The target is an orphan protein from Vibrionales.

Target sequence: MKRRKDIFNAFFKAQDRFQLAAPSGFEPDVIHDYIHWGMVLSSSYEHEAEDENLLLCELFLRQVYFHLLEAIQDPTRTRTFRRVCLDSVHTPLFCLKRYYYQFEHGDVKFLQLQQQLRLIQTFLD

Starting minibinder sequence: MREEIRRELRKNIKLRLKVDQKIIKTVPKMENGEDPKTAFEKFFKFLESIAPDSPEISKSFEFISKVALKSGRPLAGIEIIVDKIREYLEEKFR

Modelled complex:
Amino acid sequence: MKRRKDIFNAFFKAQDRFQLAAPSGFEPDVIHDYIHWGMVLSSSYEHEAEDENLLLCELFLRQVYFHLLEAIQDPTRTRTFRRVCLDSVHTPLFCLKRYYYQFEHGDVKFLQLQQQLRLIQTFLD
Amino acid sequence: MREEIRRELRKNIKLRLKVDQKIIKTVPKMENGEDPKTAFEKFFKFLESIAPDSPEISKSFEFISKVALKSGRPLAGIEIIVDKIREYLEEKFR
Repeated sequence: MKRRKDIFNAFFKAQDRFQLAAPSGFEPDVIHDYIHWGMVLSSSYEHEAEDENLLLCELFLRQVYFHLLEAIQDPTRTRTFRRVCLDSVHTPLFCLKRYYYQFEHGDVKFLQLQQQLRLIQTFLD
Repeated sequence: MREEIRRELRKNIKLRLKVDQKIIKTVPKMENGEDPKTAFEKFFKFLESIAPDSPEISKSFEFISKVALKSGRPLAGIEIIVDKIREYLEEKFR
């Protein structure tokens, strides 16, 4: 069983690779790895977790989501990288939906995240 | 106008990432034995760098940090401060 420290290190290594230029042909690998470790680390803080921390649960998912949004609209990224980010962004968004819908007014907070994505998509056209 | 909206959205996303990054690096360190007072001071300096003209945040942080440290609950103090920062950012972004 991996310790939280190993998962924490894997997340930040994936985040660093995501922020760098991905090797050609490895864009999905870099992006999906970041999403994966973000989800794993976030789930380690969920309500049922041994070391529950709902704030961190939320924030690791938000890190992934907003980094994807930033990359989608970043003209210095390759078209392939931006396309894979756009195709993949629904995964952390659904995780955030599940997270927010457990709280009063969570639907409002989720709608704000969804609206940001829709606005970015409008600018792509 | 459309360029202005794109620029403001990019700034908002970068600011949210920066704030959230500081929290995810601060909270686990406190759980792993960093002195809570030191962690609060680093976090407070970061907040001042983001909202230097917001005395309500500074005053709230000072009060919350005193209560949290005295009661031995520094993580609860950070959560309250995070809520206040989020309200500030929501107002600023609109």

Every structure here, and every rise, fall or lack of change in binding, is computed rather than measured.

## Candidate 1: positions 9 and 24

After the binder substitutions L9V and I24M, does predicted binding go down? Yes, it does. In the parent sequence, L9 rests against target L119 and I120, while I24, farther along the first helix, nestles among target F12, L56, L59, F60 and Q63. The candidate cannot be placed reliably on the target. These largely hydrophobic patches may be sensitive to side-chain shape, though either substitution could be responsible.

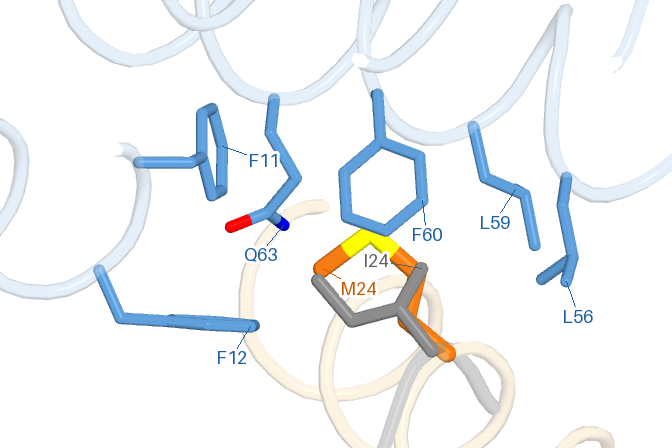
I24M, with the old side chain in gray, the new one in orange, and target F12, L56, L59, F60 and Q63 in blue. Each close-up shows one of several predicted models, with close polar atoms joined by dashes; the text follows the consensus of the predictions, so the two can differ.

## Candidate 2: positions 6 and 13

Do R6E and I13M make the binder less effective? Yes, it is predicted to bind less well. Position 6 still meets target F123. M13 keeps target F66 and L69 but trades E70 for I120, and binder R16 loses its contact with F66. The longer methionine may disturb the local fit, although the charge reversal at position 6 could also matter.

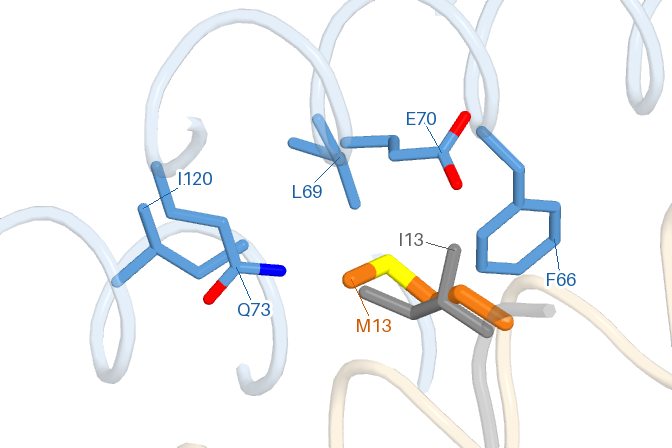
I13M among target F66, L69, E70 and I120.

## Candidate 3: positions 10, 52 and 73

Is the candidate with R10K, P52S and R73K a poorer binder than the parent sequence? Yes, the prediction is poorer. K10 lies against target Q73 as arginine does, and binder positions 52, in the second helix, and 73, in a loop, have no lasting contact with the target before or after. The contacts do not explain the drop.

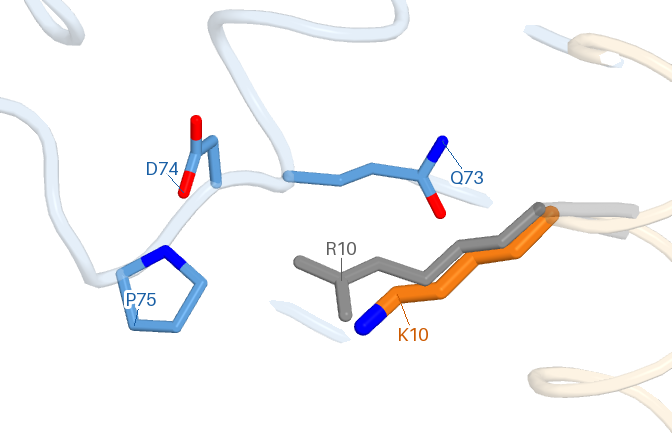
R10K beside target Q73, D74 and P75.

## Candidate 4: positions 10, 17 and 79

With R10G, L17T and E79I, does predicted binding fall? Yes, steeply, and no dependable bound arrangement emerges. In the parent sequence, L17 sits among target Q63, F66, H67 and E70, R10 meets target Q73, and E79 only grazes target L55. Threonine offers less hydrophobic surface than leucine and glycine tends to loosen helices, so both packing and helix stability may suffer.

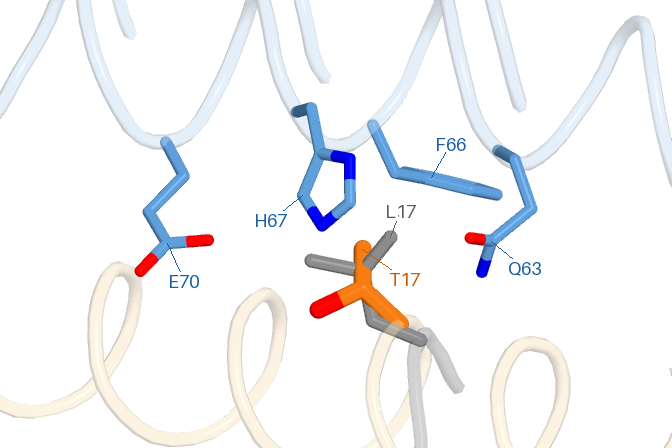
L17T with target Q63, F66, H67 and E70.

## Candidate 5: positions 27 and 31

Do V27A and E31L weaken the binder's hold on the target? Yes, the predicted hold is much weaker. In the parent sequence, V27 leans on target L56 and E31 hydrogen-bonds to target N53. Alanine has less reach, and a leucine side chain cannot hydrogen-bond. This end of the first helix may therefore lose its anchor, but the candidate's placement is too uncertain to tell.

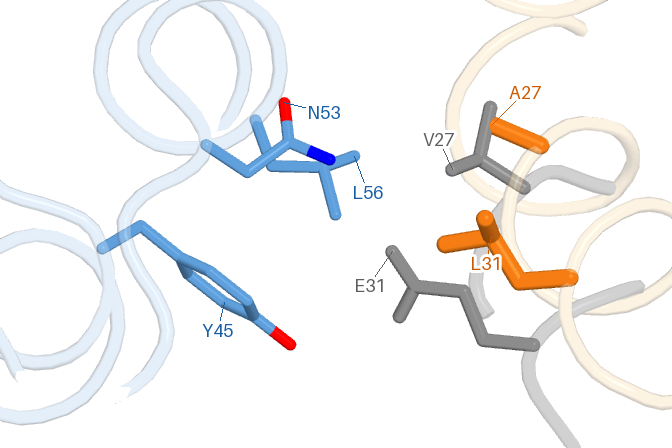
V27A and E31L near target Y45, N53 and L56.

## Candidate 6: positions 6 and 16

Does the candidate with R6Q and R16A bind more poorly than the parent sequence? No, the two are predicted to be roughly equivalent. Q6 retains target F123 and A16 retains target F66. Removing the positive charge of R16 from beside target R62 may offset contacts lost elsewhere, including those with target L119 and F8. The parent sequence stays unchanged.

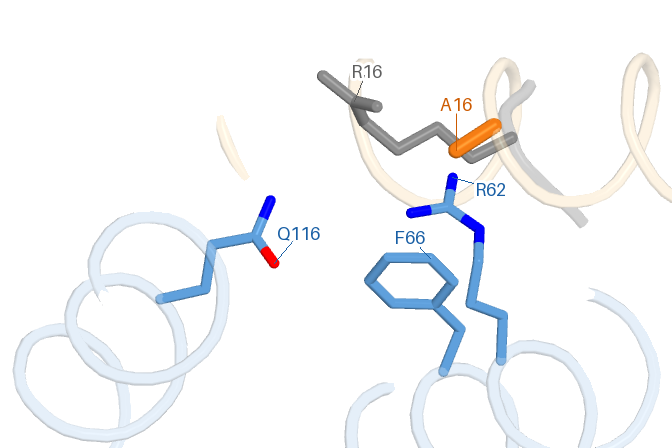
R16A beside target R62, F66 and Q116.

## Candidate 7: positions 10 and 21

After R10N and Q21H, does predicted binding decline? No, it stays about level. N10 only brushes target Q73, where arginine sits snugly, and H21 gives up the hydrogen bond to target Q15. Meanwhile binder K14 gains a salt bridge with target E70, which may compensate. Neither substitution is kept.

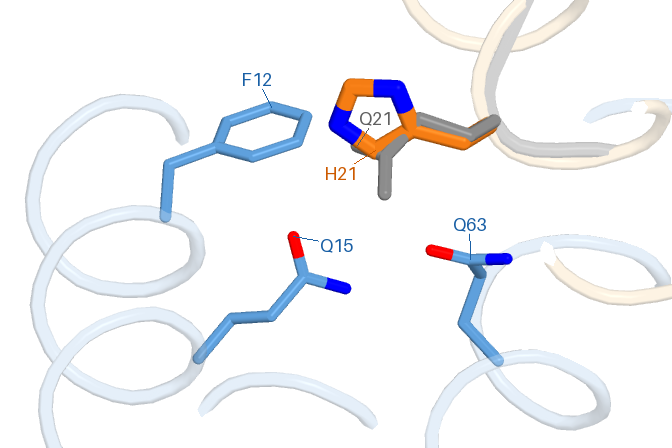
Q21H near target F12, Q15 and Q63.

## Candidate 8: positions 2 and 21

Do R2Q and Q21T render the binder less effective? Yes, according to the prediction. Q2 stays against target F123 but loses the hydrogen bond to the backbone of target T122. T21 bonds to target Q63 instead of Q15, while the backbone of binder L17 loses its own bond to Q63. The new polar contact apparently does not repay those given up.

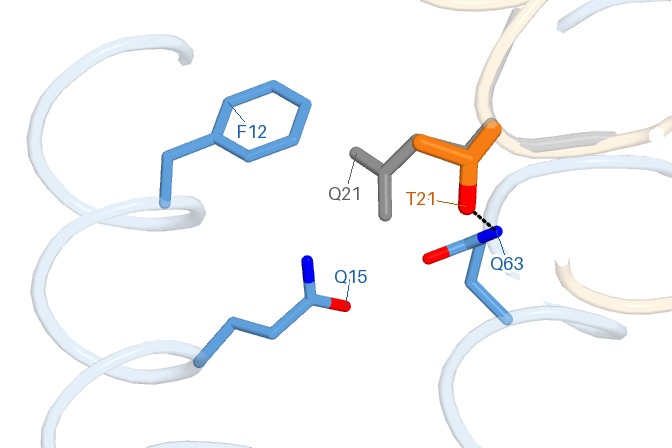
Q21T with target F12, Q15 and Q63.

## Candidate 9: positions 14 and 86

Is the candidate with K14N and R86K a weaker binder than the parent sequence? Yes, it is predicted to be weaker. On the fourth helix, K86 preserves the salt bridge to target E58 and avoids arginine's close approach to the like-charged target R62. Position 14 skims target E70 either way. These seemingly harmless changes leave the loss unexplained.

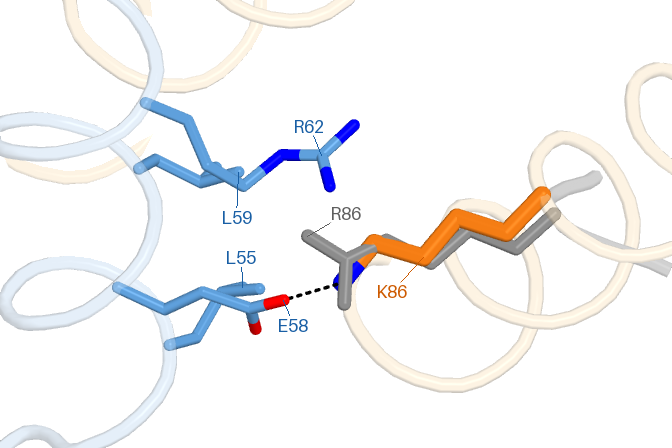
R86K among target L55, E58, L59 and R62.

## Candidate 10: positions 13 and 16

With I13T and R16Y, does predicted binding go down? No, it goes up instead. T13 keeps target F66, L69 and E70 and adds a hydrogen bond to target Q73. Y16 still lies against target F66 but no longer puts a positive charge beside target R62. A neutral aromatic ring plausibly suits those neighbors, though the credit cannot be divided. Both substitutions enter the parent sequence.

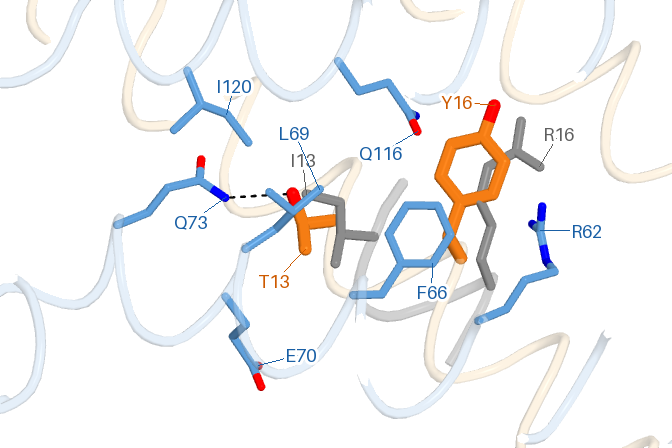
I13T and R16Y with target R62, F66, L69, E70 and Q73.

## Candidate 11: positions 6 and 78

Do R6H and I78G make the binder less effective? Yes, far less in the prediction, which settles on no trustworthy complex. In the new parent sequence, R6 hydrogen-bonds to the backbone of target F123 and forms a salt bridge with target D125. Histidine, shorter and mostly neutral, is unlikely to do both. I78 hardly reaches target L55, but glycine there may destabilize the binder's fourth helix.

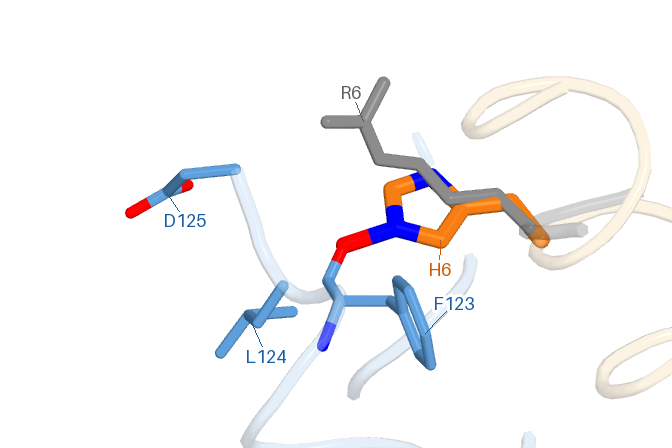
R6H beside target F123, L124 and D125.

## Candidate 12: positions 6, 24 and 93

Is the candidate with R6Y, I24V and F93A a poorer binder than the parent sequence? Yes, it is predicted to be much poorer, and its position on the target is unresolved. Tyrosine cannot replace the salt bridge from R6 to target D125, and valine may underfill the space I24 occupies by target L59, F60 and Q63. Binder F93, in a loop, has no stable target contact, so any effect there is probably indirect.

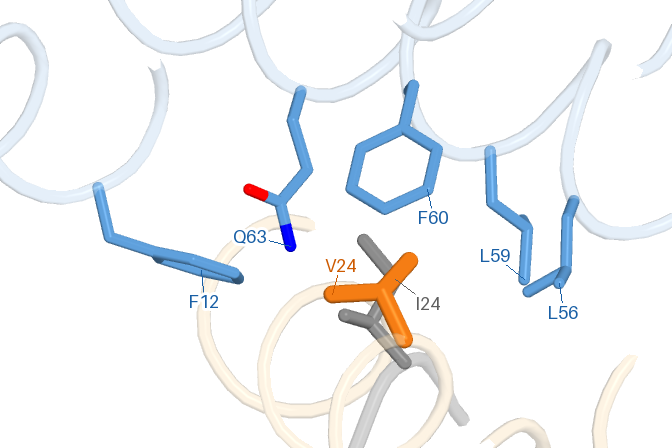
I24V among target F12, L56, L59, F60 and Q63.

## Candidate 13: positions 17 and 78

After L17Y and I78V, does predicted binding drop? Yes, sharply. Y17 keeps target H67 and picks up Q63, but loses leucine's contacts with F66 and E70. The salt bridge from binder K14 to target E70 also goes, although R10 gains bridges to target E70 and D74. Position 78 stays peripheral. Tyrosine may be too bulky for this site, but its effect is not isolated.

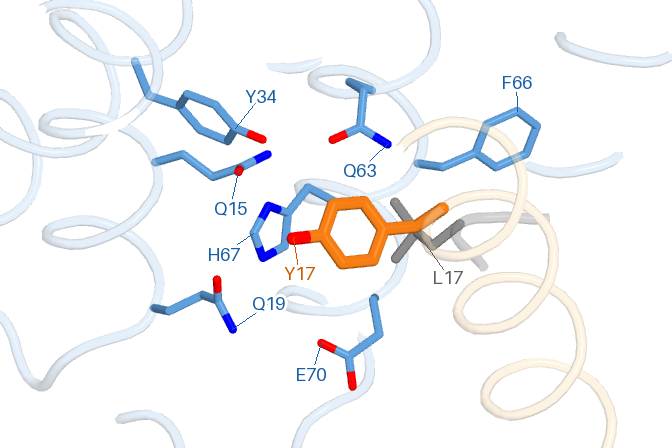
L17Y with target Q63, F66, H67 and E70.

## Candidate 14: positions 17 and 21

Do L17P and Q21R impair binding? Yes, the predicted loss is large, with no reliable bound structure. Proline lacks the backbone hydrogen a helix needs, so it may distort the first helix just where L17 meets target F66, H67 and E70. Q21 has only glancing contact with target Q63 and H67 in the parent sequence, and arginine's effect there is unclear.

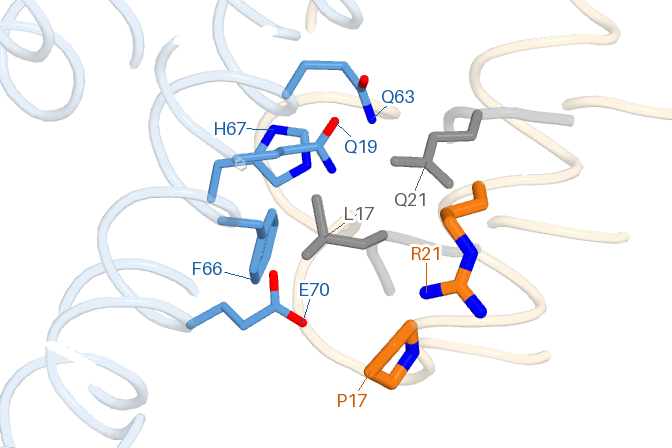
L17P and Q21R, overlaid on the parent sequence's pose, near target Q63, F66, H67 and E70.

## Candidate 15: positions 10, 13 and 28

Is the candidate with R10K, T13I and P28L a poorer binder than the parent sequence? No, it is predicted to be far better. Whereas P28 scarcely meets target L56, L28 settles against target F8. K10 stays by target Q73 and the restored I13 by target F66 and L69, though both positions lose their hydrogen bonds to Q73.

Leucine may help by covering an aromatic side chain and removing a proline from the helix, but it is not tested alone. All three substitutions are carried forward.

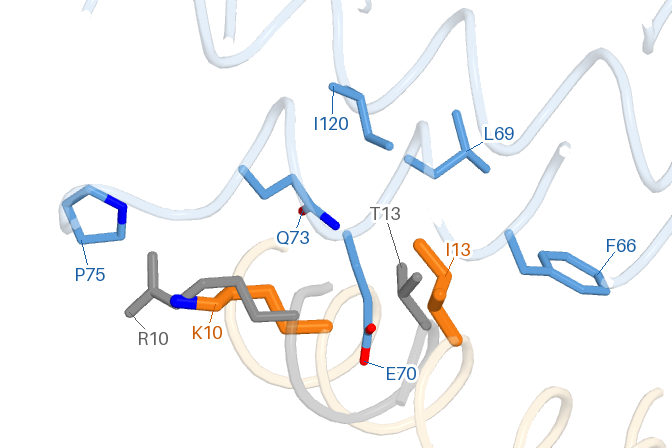
T13I and R10K with target F66, L69, E70 and Q73.

## Candidate 16: positions 10 and 28

With K10Q and L28H, does predicted binding decrease? Yes, it does. Q10 makes only faint contact with target Q73. H28 still meets target F8, but its polar ring may be a less suitable partner than leucine. Farther away, binder D83 loses a salt bridge to target K109 and binder E90 parts from target Q112, so the cause may be spread out.

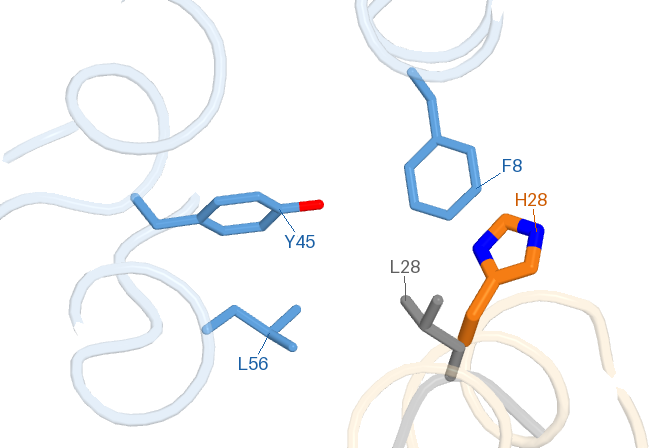
L28H near target F8, Y45 and L56.

## Candidate 17: positions 20 and 90

Do D20T and E90G leave the binder less effective? No, it is predicted to be more effective. T20 stays against target L59 and exchanges a salt bridge with target R62 for a hydrogen bond to target Q63. Binder Y16 now lies along R62 and hydrogen-bonds to it, while G90, in a loop, gives up target Q112. The rearranged polar contacts may outweigh the losses, or a more flexible loop may help. Both substitutions are kept.

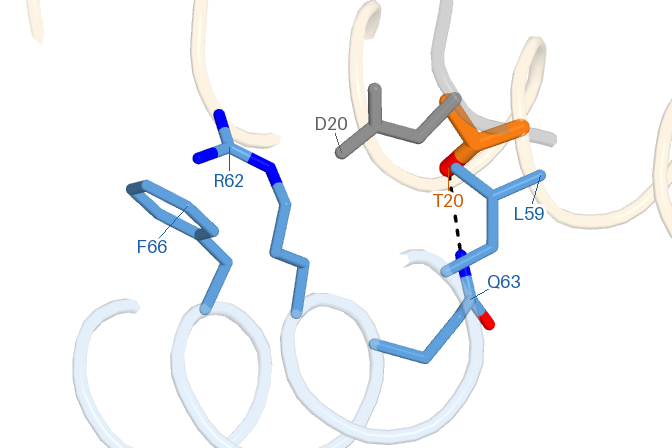
D20T among target L59, R62, Q63 and F66.

## Candidate 18: positions 6 and 23

Does the candidate with R6Q and I23A bind more poorly than the parent sequence? Yes, far more poorly in the prediction. Q6 keeps target F123, and position 23 remains at the fringe of target L59. However, binder K25 and L28 lose target F12, and Q21 loses its hydrogen bond to target Q15. Since R6Q is tolerated alongside R16A in candidate 6, I23 may help position this stretch of helix, though the backgrounds differ.

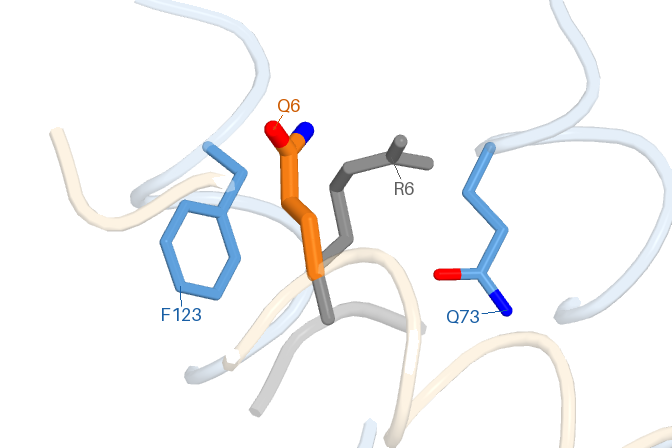
R6Q with target Q73 and F123.

## The resulting design

Candidate 17 is the best overall, with this sequence: MREEIRRELKKNIKLYLKVTQKIIKTVLKMENGEDPKTAFEKFFKFLESIAPDSPEISKSFEFISKVALKSGRPLAGIEIIVDKIREYLGEKFR

It carries R10K, R16Y, D20T, P28L and E90G, and is predicted to bind far better than the starting design.

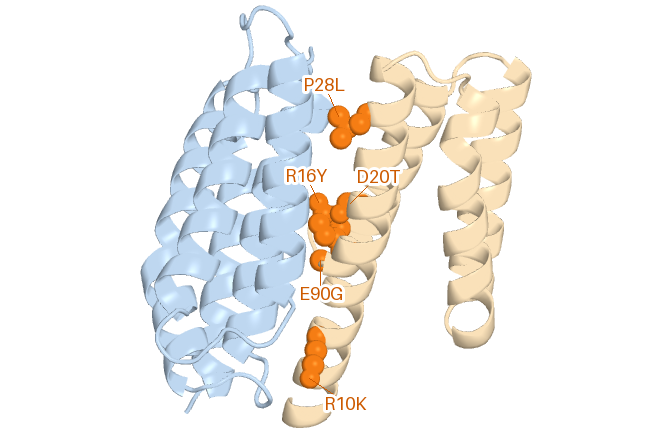
The whole final complex, with the target in pale blue, the binder in pale orange, and side chains that differ from the start as orange spheres.

## What this target wants from a binder

The predictions favor a long first helix with a well-fitted hydrophobic face. Binder L9 covers target L119 and I120, I13 and L17 flank target F66, and I24 fits among target L56, L59 and F60. At the far end, V27 meets target L56 and L28 covers target F8 and F12.

Near target R62 and Q63, the favored combination is neutral and able to hydrogen-bond, with tyrosine at binder position 16 and threonine at 20. Polar links complete the interface: binder R2 to the backbone of target T122, K14 to target E70, Q21 to target Q15, E31 to target N53, R86 to target E58 and E91 to target R62.

The predictions argue against replacing L17 with threonine, tyrosine or proline, reshaping I24, shrinking L9, I23 or V27, making position 28 polar, and putting glycine into helices. Because every substitution is tested alongside others, these preferences are inferences. Together they favor keeping the binder's helices intact, its aliphatic side chains closely fitted, and its polar groups within reach of partners on the target.